Nanobody variants against an alphaproteobacterial toxin

The target, a toxin from Alphaproteobacteria or possibly one domain of it, had this sequence: MKSIKYARQANADLEDITDYTARTWGAQQAKKYIREIRAQVASIANGDAVYQPLQVARSGMFKCRVNRHLVIFEQTNDEIRIIRILHEAMDVPRQITS

The starting nanobody had this sequence: QVQLQESGGGLVQAGGSLRLSCAASGSVFIILEDDWDRQAPGKQRELVATIFEQGKSVYADSVKGRFTISRDNAKNTVYLQMNSLKPEDTAVYYCNAILRDSRGKLVDYWGQGTQVTVSS

Modelled complex:
Amino acid sequence: MKSIKYARQANADLEDITDYTARTWGAQQAKKYIREIRAQVASIANGDAVYQPLQVARSGMFKCRVNRHLVIFEQTNDEIRIIRILHEAMDVPRQITS
Amino acid sequence: QVQLQESGGGLVQAGGSLRLSCAASGSVFIILEDDWDRQAPGKQRELVATIFEQGKSVYADSVKGRFTISRDNAKNTVYLQMNSLKPEDTAVYYCNAILRDSRGKLVDYWGQGTQVTVSS
């Protein structure tokens, strides 16, 4: 099972998702949604998830959907590194290059 | 192989304060999320507060501004500071932890609950 590391911006993305969901739908929905995201990340690390190459990058980045968000990550033999967690409506190439 | 031990419950007068603790022991790898739920007699269990791995906290509207969840990672312990207590806060309080086990799977653990009684 690969180790999991979150980039600083991925942690900020999680905080933003938490805040928005809690303000809009309440604390219970925020708890549920964050658990779904973390469960999908664990599935990527275990090799149980289905994911696609991210076509806009040469670095071997991947995307994996969870509900209305995309988990953007890199991986090695030993590690996955979560780069961003972006809403499906966002312009992914623009969000990654900045 | 993880155990959650709750403490700090009891009887308190309205307007008073209590601090609940939930200590995790055993084969604890990474605690991703801790929360406190409560269940009053004849009511469904409801979420009170959650603290996430990165330290962000969310609260039920009924306790916002009065309760504070916090975590001491060195002790694997989560606290619920309850101020300005009301009779409506009377319930059994349960702690919950989401951990990543040695295989990387997310596992839920629950404590046995601690009684909080707020008298008028």

The site was a mostly helical surface of the toxin, running from Asn11 to Asn46, with Met1 and the strand residue Ile4 alongside. It mixed hydrophobic side chains such as Leu14 and Ile34 with the acidic Glu15 and Asp19 and the basic Lys31, Arg35 and Arg38. Residues are numbered sequentially along each chain, without an antibody numbering scheme.

All structures and binding effects described here came from calculation, and none from experiment. Each variant was built on the baseline, the best design up to that point, and compared with it. The first baseline was the starting nanobody, which had no reliable modelled position on the toxin.

1. The first variant had valine in place of Phe52 in the nanobody's CDR2 and valine in place of Ile98 in CDR3. It came out behind in the prediction and was dropped. Both changes reduced hydrophobic bulk, but neither design docked convincingly, so the loss could not be traced to a contact or to either change alone.

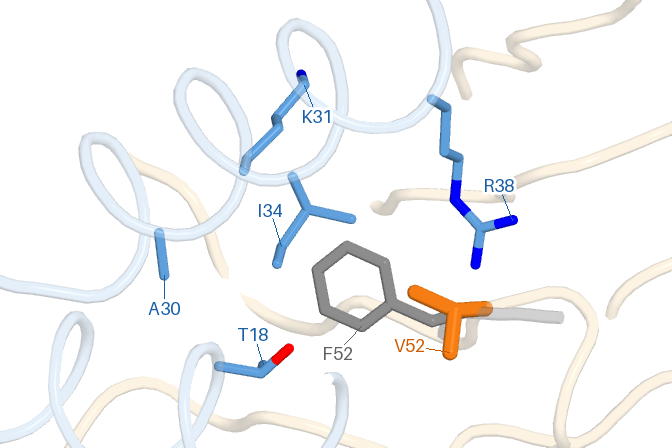
Valine in place of Phe52, shown with toxin Thr18, Lys31, Ile34 and Arg38; in the close-ups the old side chain is gray, the new one orange and the toxin's residues blue. Each close-up shows one of several predicted models, with close polar atoms joined by dashes; only those that persist from model to model count as bonds in the text.

2. With aspartate in place of Arg100 in CDR3, the nanobody ranked about level with the baseline. Reversing this charge left its placement as uncertain as before, and the arginine stayed.

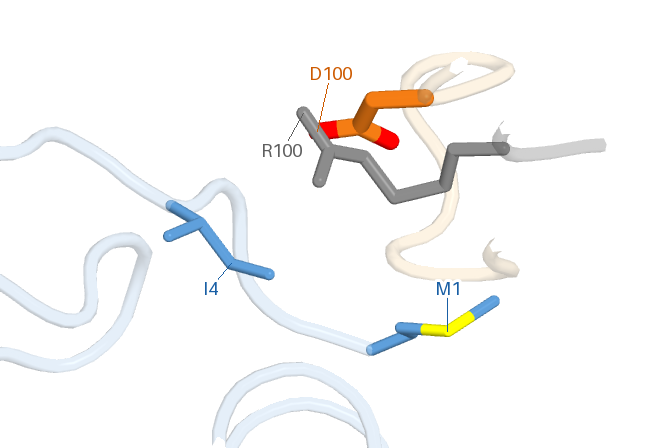
Aspartate in place of Arg100, with toxin Met1 and Ile4.

3. Aspartate in place of Asn96, also in CDR3, made little difference to the prediction and was not kept. The change added a negative charge while preserving the side chain's shape, but there was still no dependable pose in which to identify a partner for it.

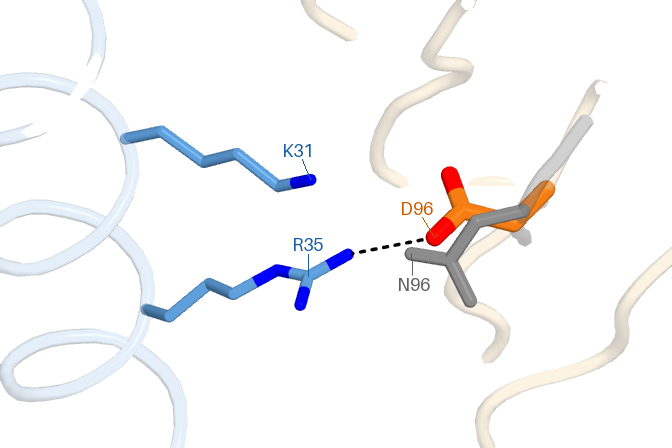
Aspartate in place of Asn96, with toxin Lys31 and Arg35.

4. A variant with tryptophan in place of Leu106 in CDR3 was expected to bind about as well as the baseline. The much larger ring did not settle the nanobody on the toxin, and leucine was retained.

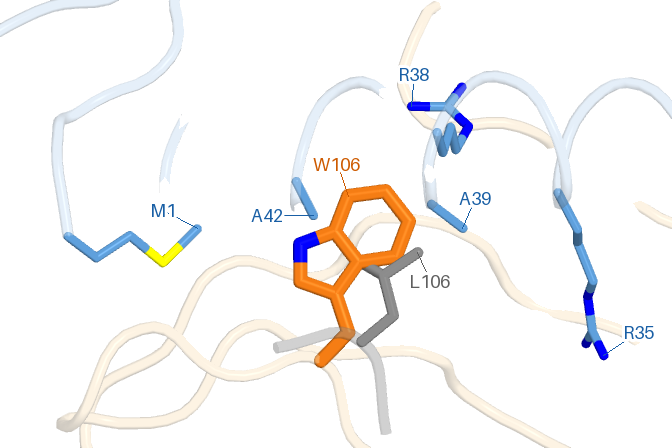
Tryptophan in place of Leu106, with toxin Arg35, Arg38, Ala39 and Ala42.

5. Two CDR2 changes came together, isoleucine in place of Glu53 and tryptophan in place of Val58. The variant ranked lower and was set aside. It had lost an acid and gained a bulky ring, and with the pose unresolved, either could have been responsible.

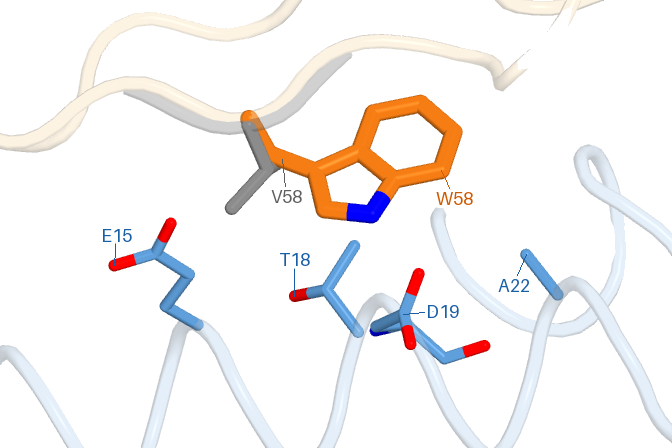
Tryptophan in place of Val58, with the old nanobody laid onto the new pose and toxin Glu15, Thr18, Asp19 and Ala22 drawn.

6. Glutamine in place of Asp35 in CDR1 was paired with isoleucine in place of Gly104 in CDR3. This variant was expected to be a weaker binder, so the baseline stood. One change removed a negative charge and the other restricted a flexible point in the backbone, but no trustworthy contacts were available to separate their effects.

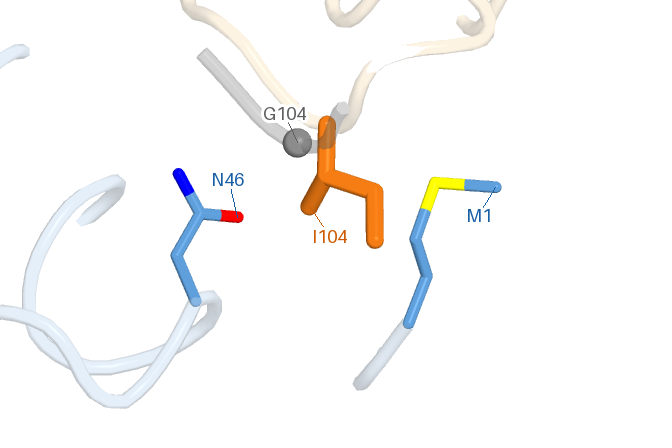
Isoleucine in place of Gly104, with the old nanobody laid onto the new pose and toxin Met1 and Asn46 drawn.

7. The nanobody with asparagine in place of Asp35 and leucine in place of Phe52 came out behind in the prediction and was discarded. Both were fairly conservative changes, though they cost a charge and an aromatic ring. Each position had now figured in two unfavorable pairs, which suggested that the original residues mattered without establishing it for either.

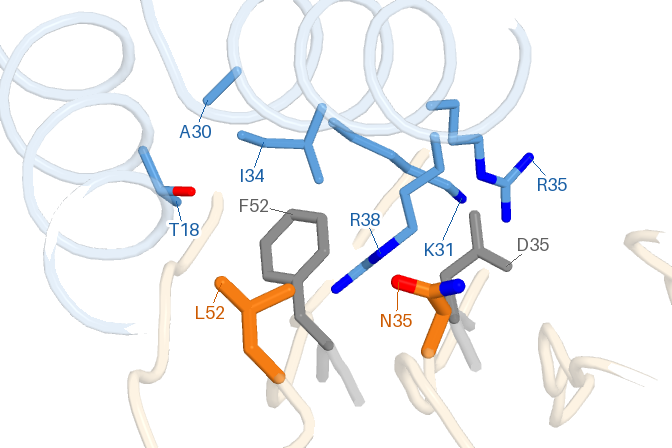
Leucine in place of Phe52 and asparagine in place of Asp35, with toxin Thr18, Lys31, Ile34, Arg35 and Arg38.

8. Arginine in place of Glu53, made alone, ranked lower, and the glutamate stayed. Neither design had a secure pose to explain the result. Both variants that removed this acid had fallen behind, however, which was consistent with a negative charge being useful against a site bearing several basic residues.

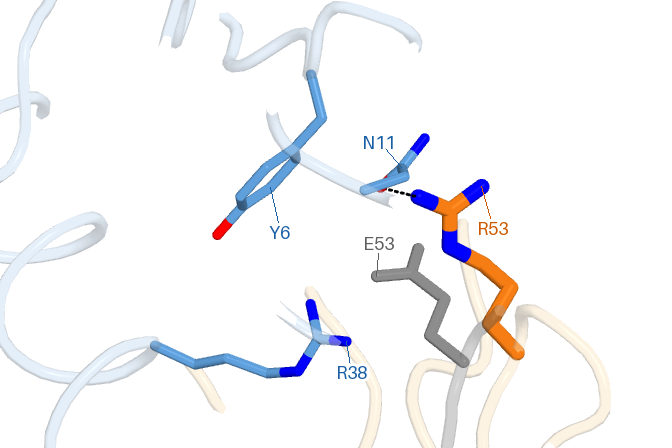
Arginine in place of Glu53, with toxin Tyr6, Asn11 and Arg38.

9. With tyrosine in place of Gln54 in CDR2, the modelled interface improved greatly, and this variant became the baseline. The nanobody now took up a well-defined position. Its Tyr54 lay against toxin Asn11, Leu14 and Glu15 and formed a hydrogen bond to Thr18. Tyrosine offers a broad, rigid ring together with a polar hydroxyl, a combination suited to a helix surface where a leucine sits among polar neighbors. It probably supplied an anchor that the flexible glutamine could not.

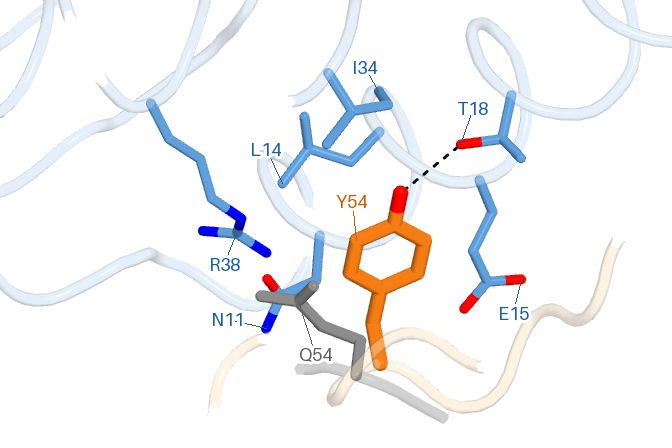
Tyrosine in place of Gln54, with toxin Asn11, Leu14, Glu15 and Thr18.

10. Isoleucine in place of Val58 left the ranking essentially unchanged and was not adopted. The valine had rested on toxin Ala22 and Ala27, whereas isoleucine met only Ala27. These small side chains apparently accommodated either branched residue, with no reward for the extra carbon.

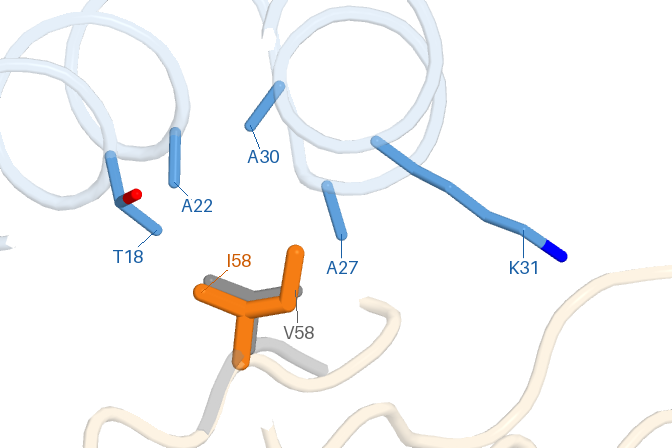
Isoleucine in place of Val58, with toxin Ala22 and Ala27.

11. Valine in place of Phe52, this time as a single change, came out far behind in the prediction and was rejected. The phenylalanine had packed against toxin Thr18 and Ile34, and with valine the nanobody lost its defined pose even though Tyr54 remained. The short side chain presumably could not cover the same surface. This isolated the importance of Phe52 and agreed with the earlier pairs containing valine or leucine there.

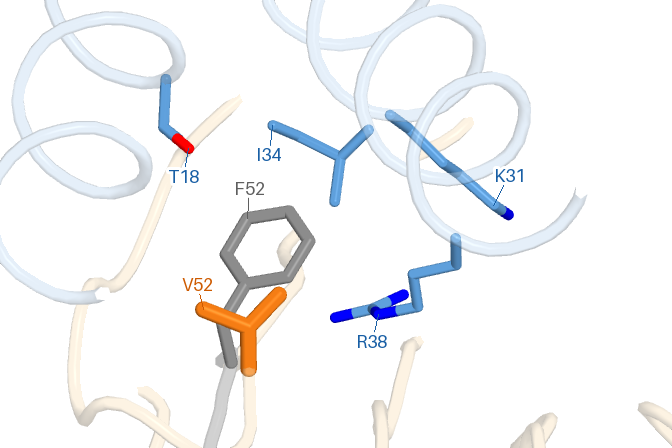
Valine in place of Phe52, with toxin Thr18, Lys31, Ile34 and Arg38.

12. The variant with histidine in place of Tyr59 in CDR2 ranked alongside the baseline, which was retained. Either ring only grazed toxin Ala27, so the position seemed too peripheral for this exchange to matter.

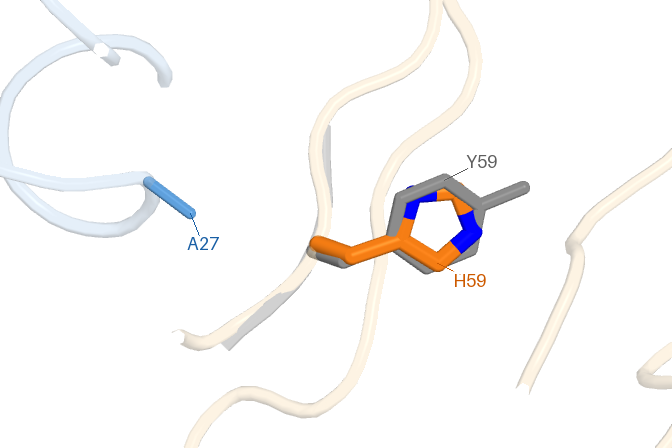
Histidine in place of Tyr59, with toxin Ala27.

13. Histidine in place of Arg100 was expected to give a stronger binder and was carried forward. The arginine had packed against toxin Ile4. Histidine kept that contact, added Tyr6 and Ala42, and made a hydrogen bond to Tyr6, so the compact, largely neutral ring may have fitted this spot better.

The interface also shifted elsewhere. Nanobody Asp37 gained a salt bridge to toxin Lys31, nanobody Arg103 met toxin Met1, and nanobody Gly104 formed a backbone hydrogen bond with toxin Lys2. Meanwhile, nanobody Glu33 and Val58 lost their packing on toxin Lys31 and Ala22, respectively, and nanobody Asp108 lost its salt bridge to toxin Arg35. The benefit therefore could not be assigned to the histidine's own contacts alone.

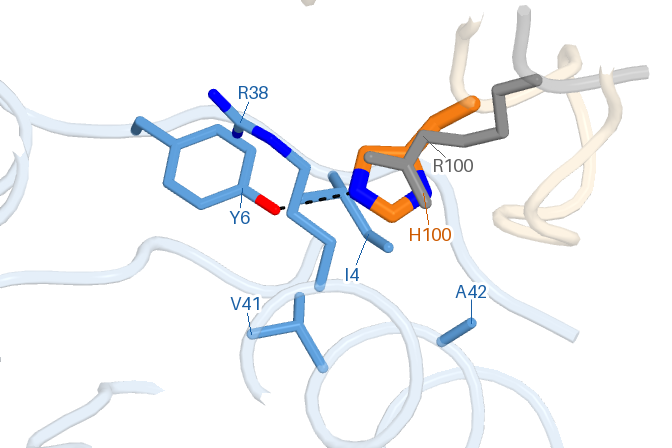
Histidine in place of Arg100, with toxin Ile4, Tyr6 and Ala42.

14. With asparagine in place of Tyr54, the modelled interface deteriorated, and tyrosine was kept. Asparagine made a hydrogen bond to toxin Glu15, but gave up the packing on Asn11, Leu14 and Glu15 and the bond to Thr18. Nearby, nanobody Phe52 came away from toxin Ile34, and nanobody Glu33 took over from Glu53 as the salt-bridge partner of toxin Arg38. Both amides tried at position 54 had done less well than tyrosine, suggesting that hydrogen bonding could not substitute for the ring's surface.

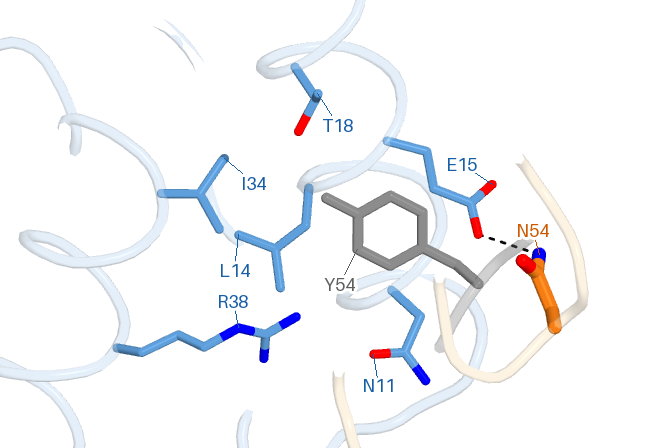
Asparagine in place of Tyr54, with toxin Asn11, Leu14, Glu15 and Thr18.

15. Serine in place of Lys56 in CDR2 was combined with phenylalanine in place of Ile98 in CDR3. The variant ranked higher and became the baseline. Serine kept the lysine's contact with toxin Thr18 but lost the packing and salt bridge with Asp19. Phenylalanine packed on toxin Arg35, as isoleucine had done, and an aromatic face can be a good partner for arginine's flat, charged end.

Nanobody Val58 regained toxin Ala22, and nanobody Asp108 recovered its salt bridge to toxin Arg35. In exchange, the nanobody lost the salt bridge from its Asp37 to toxin Lys31, a hydrogen bond from its Asn96 to toxin Arg35, and the packing of its His100 on toxin Ile4. Neither change was tested alone, so the gain belonged to the pair.

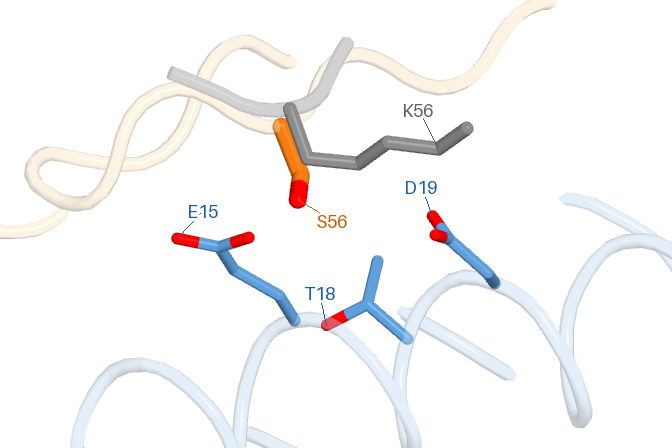
Serine in place of Lys56, with toxin Glu15, Thr18 and Asp19.

16. Isoleucine in place of His100 made no appreciable difference to the prediction, and histidine remained. In this baseline the histidine only brushed toxin Met1, Ile4 and Ala42, and isoleucine made no consistent contact. The histidine's earlier bond to toxin Tyr6 thus appeared dispensable by this stage.

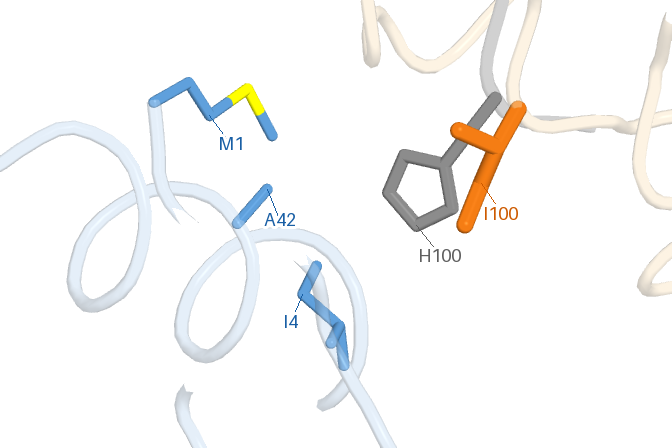
Isoleucine in place of His100, with toxin Met1, Ile4 and Ala42.

The best design overall was variant 15, which carried Tyr54, Ser56, Phe98 and His100. It had a confidently modelled interface and was expected to be a much stronger binder than the starting nanobody.

Its sequence was: QVQLQESGGGLVQAGGSLRLSCAASGSVFIILEDDWDRQAPGKQRELVATIFEYGSSVYADSVKGRFTISRDNAKNTVYLQMNSLKPEDTAVYYCNAFLHDSRGKLVDYWGQGTQVTVSS

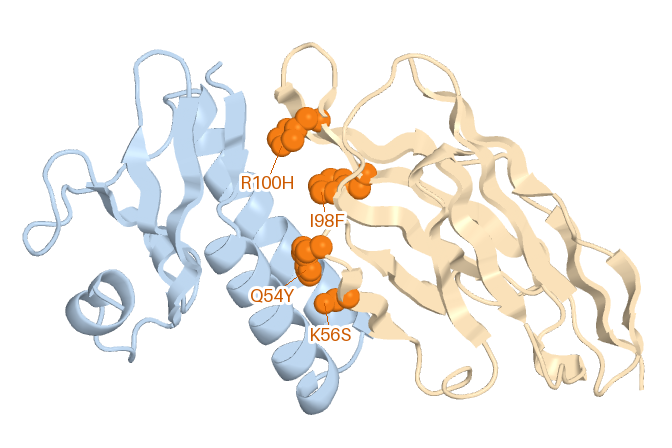
The whole final complex, with the toxin pale blue, the nanobody pale orange and the side chains that differ from the start as orange spheres.

Against this toxin, the predictions favored above all two aromatic residues in the nanobody's CDR2: phenylalanine at 52, on toxin Thr18 and Ile34, and tyrosine at 54, on toxin Asn11, Leu14 and Glu15 with a hydrogen bond to Thr18. Beside them, a modest branched side chain at 58 sufficed for toxin Ala22 and Ala27, while framework Leu47 covered toxin Ala27, Gln28 and Lys31.

The toxin's basic residues were met by acids and hydrophobic packing together. Nanobody Asp35 formed salt bridges with toxin Lys31 and Arg35, nanobody Glu33 and Asp108 with toxin Arg35, and nanobody Glu53 with toxin Arg38. Nanobody Phe98 lay on toxin Arg35, and Leu32 and Leu106 on toxin Arg38, with Leu106 also reaching toxin Ala39 and Ala42. Several of these roles rested on the modelled structure alone, and Ser56 and Phe98 were favored only as a pair. Position 59 tolerated either tyrosine or histidine, while at 100 histidine was preferred to arginine and later matched by isoleucine. The predictions argued against shrinking the rings at 52 or 54, against a positive charge at 53 and, less certainly, against neutralizing the nanobody's Asp35.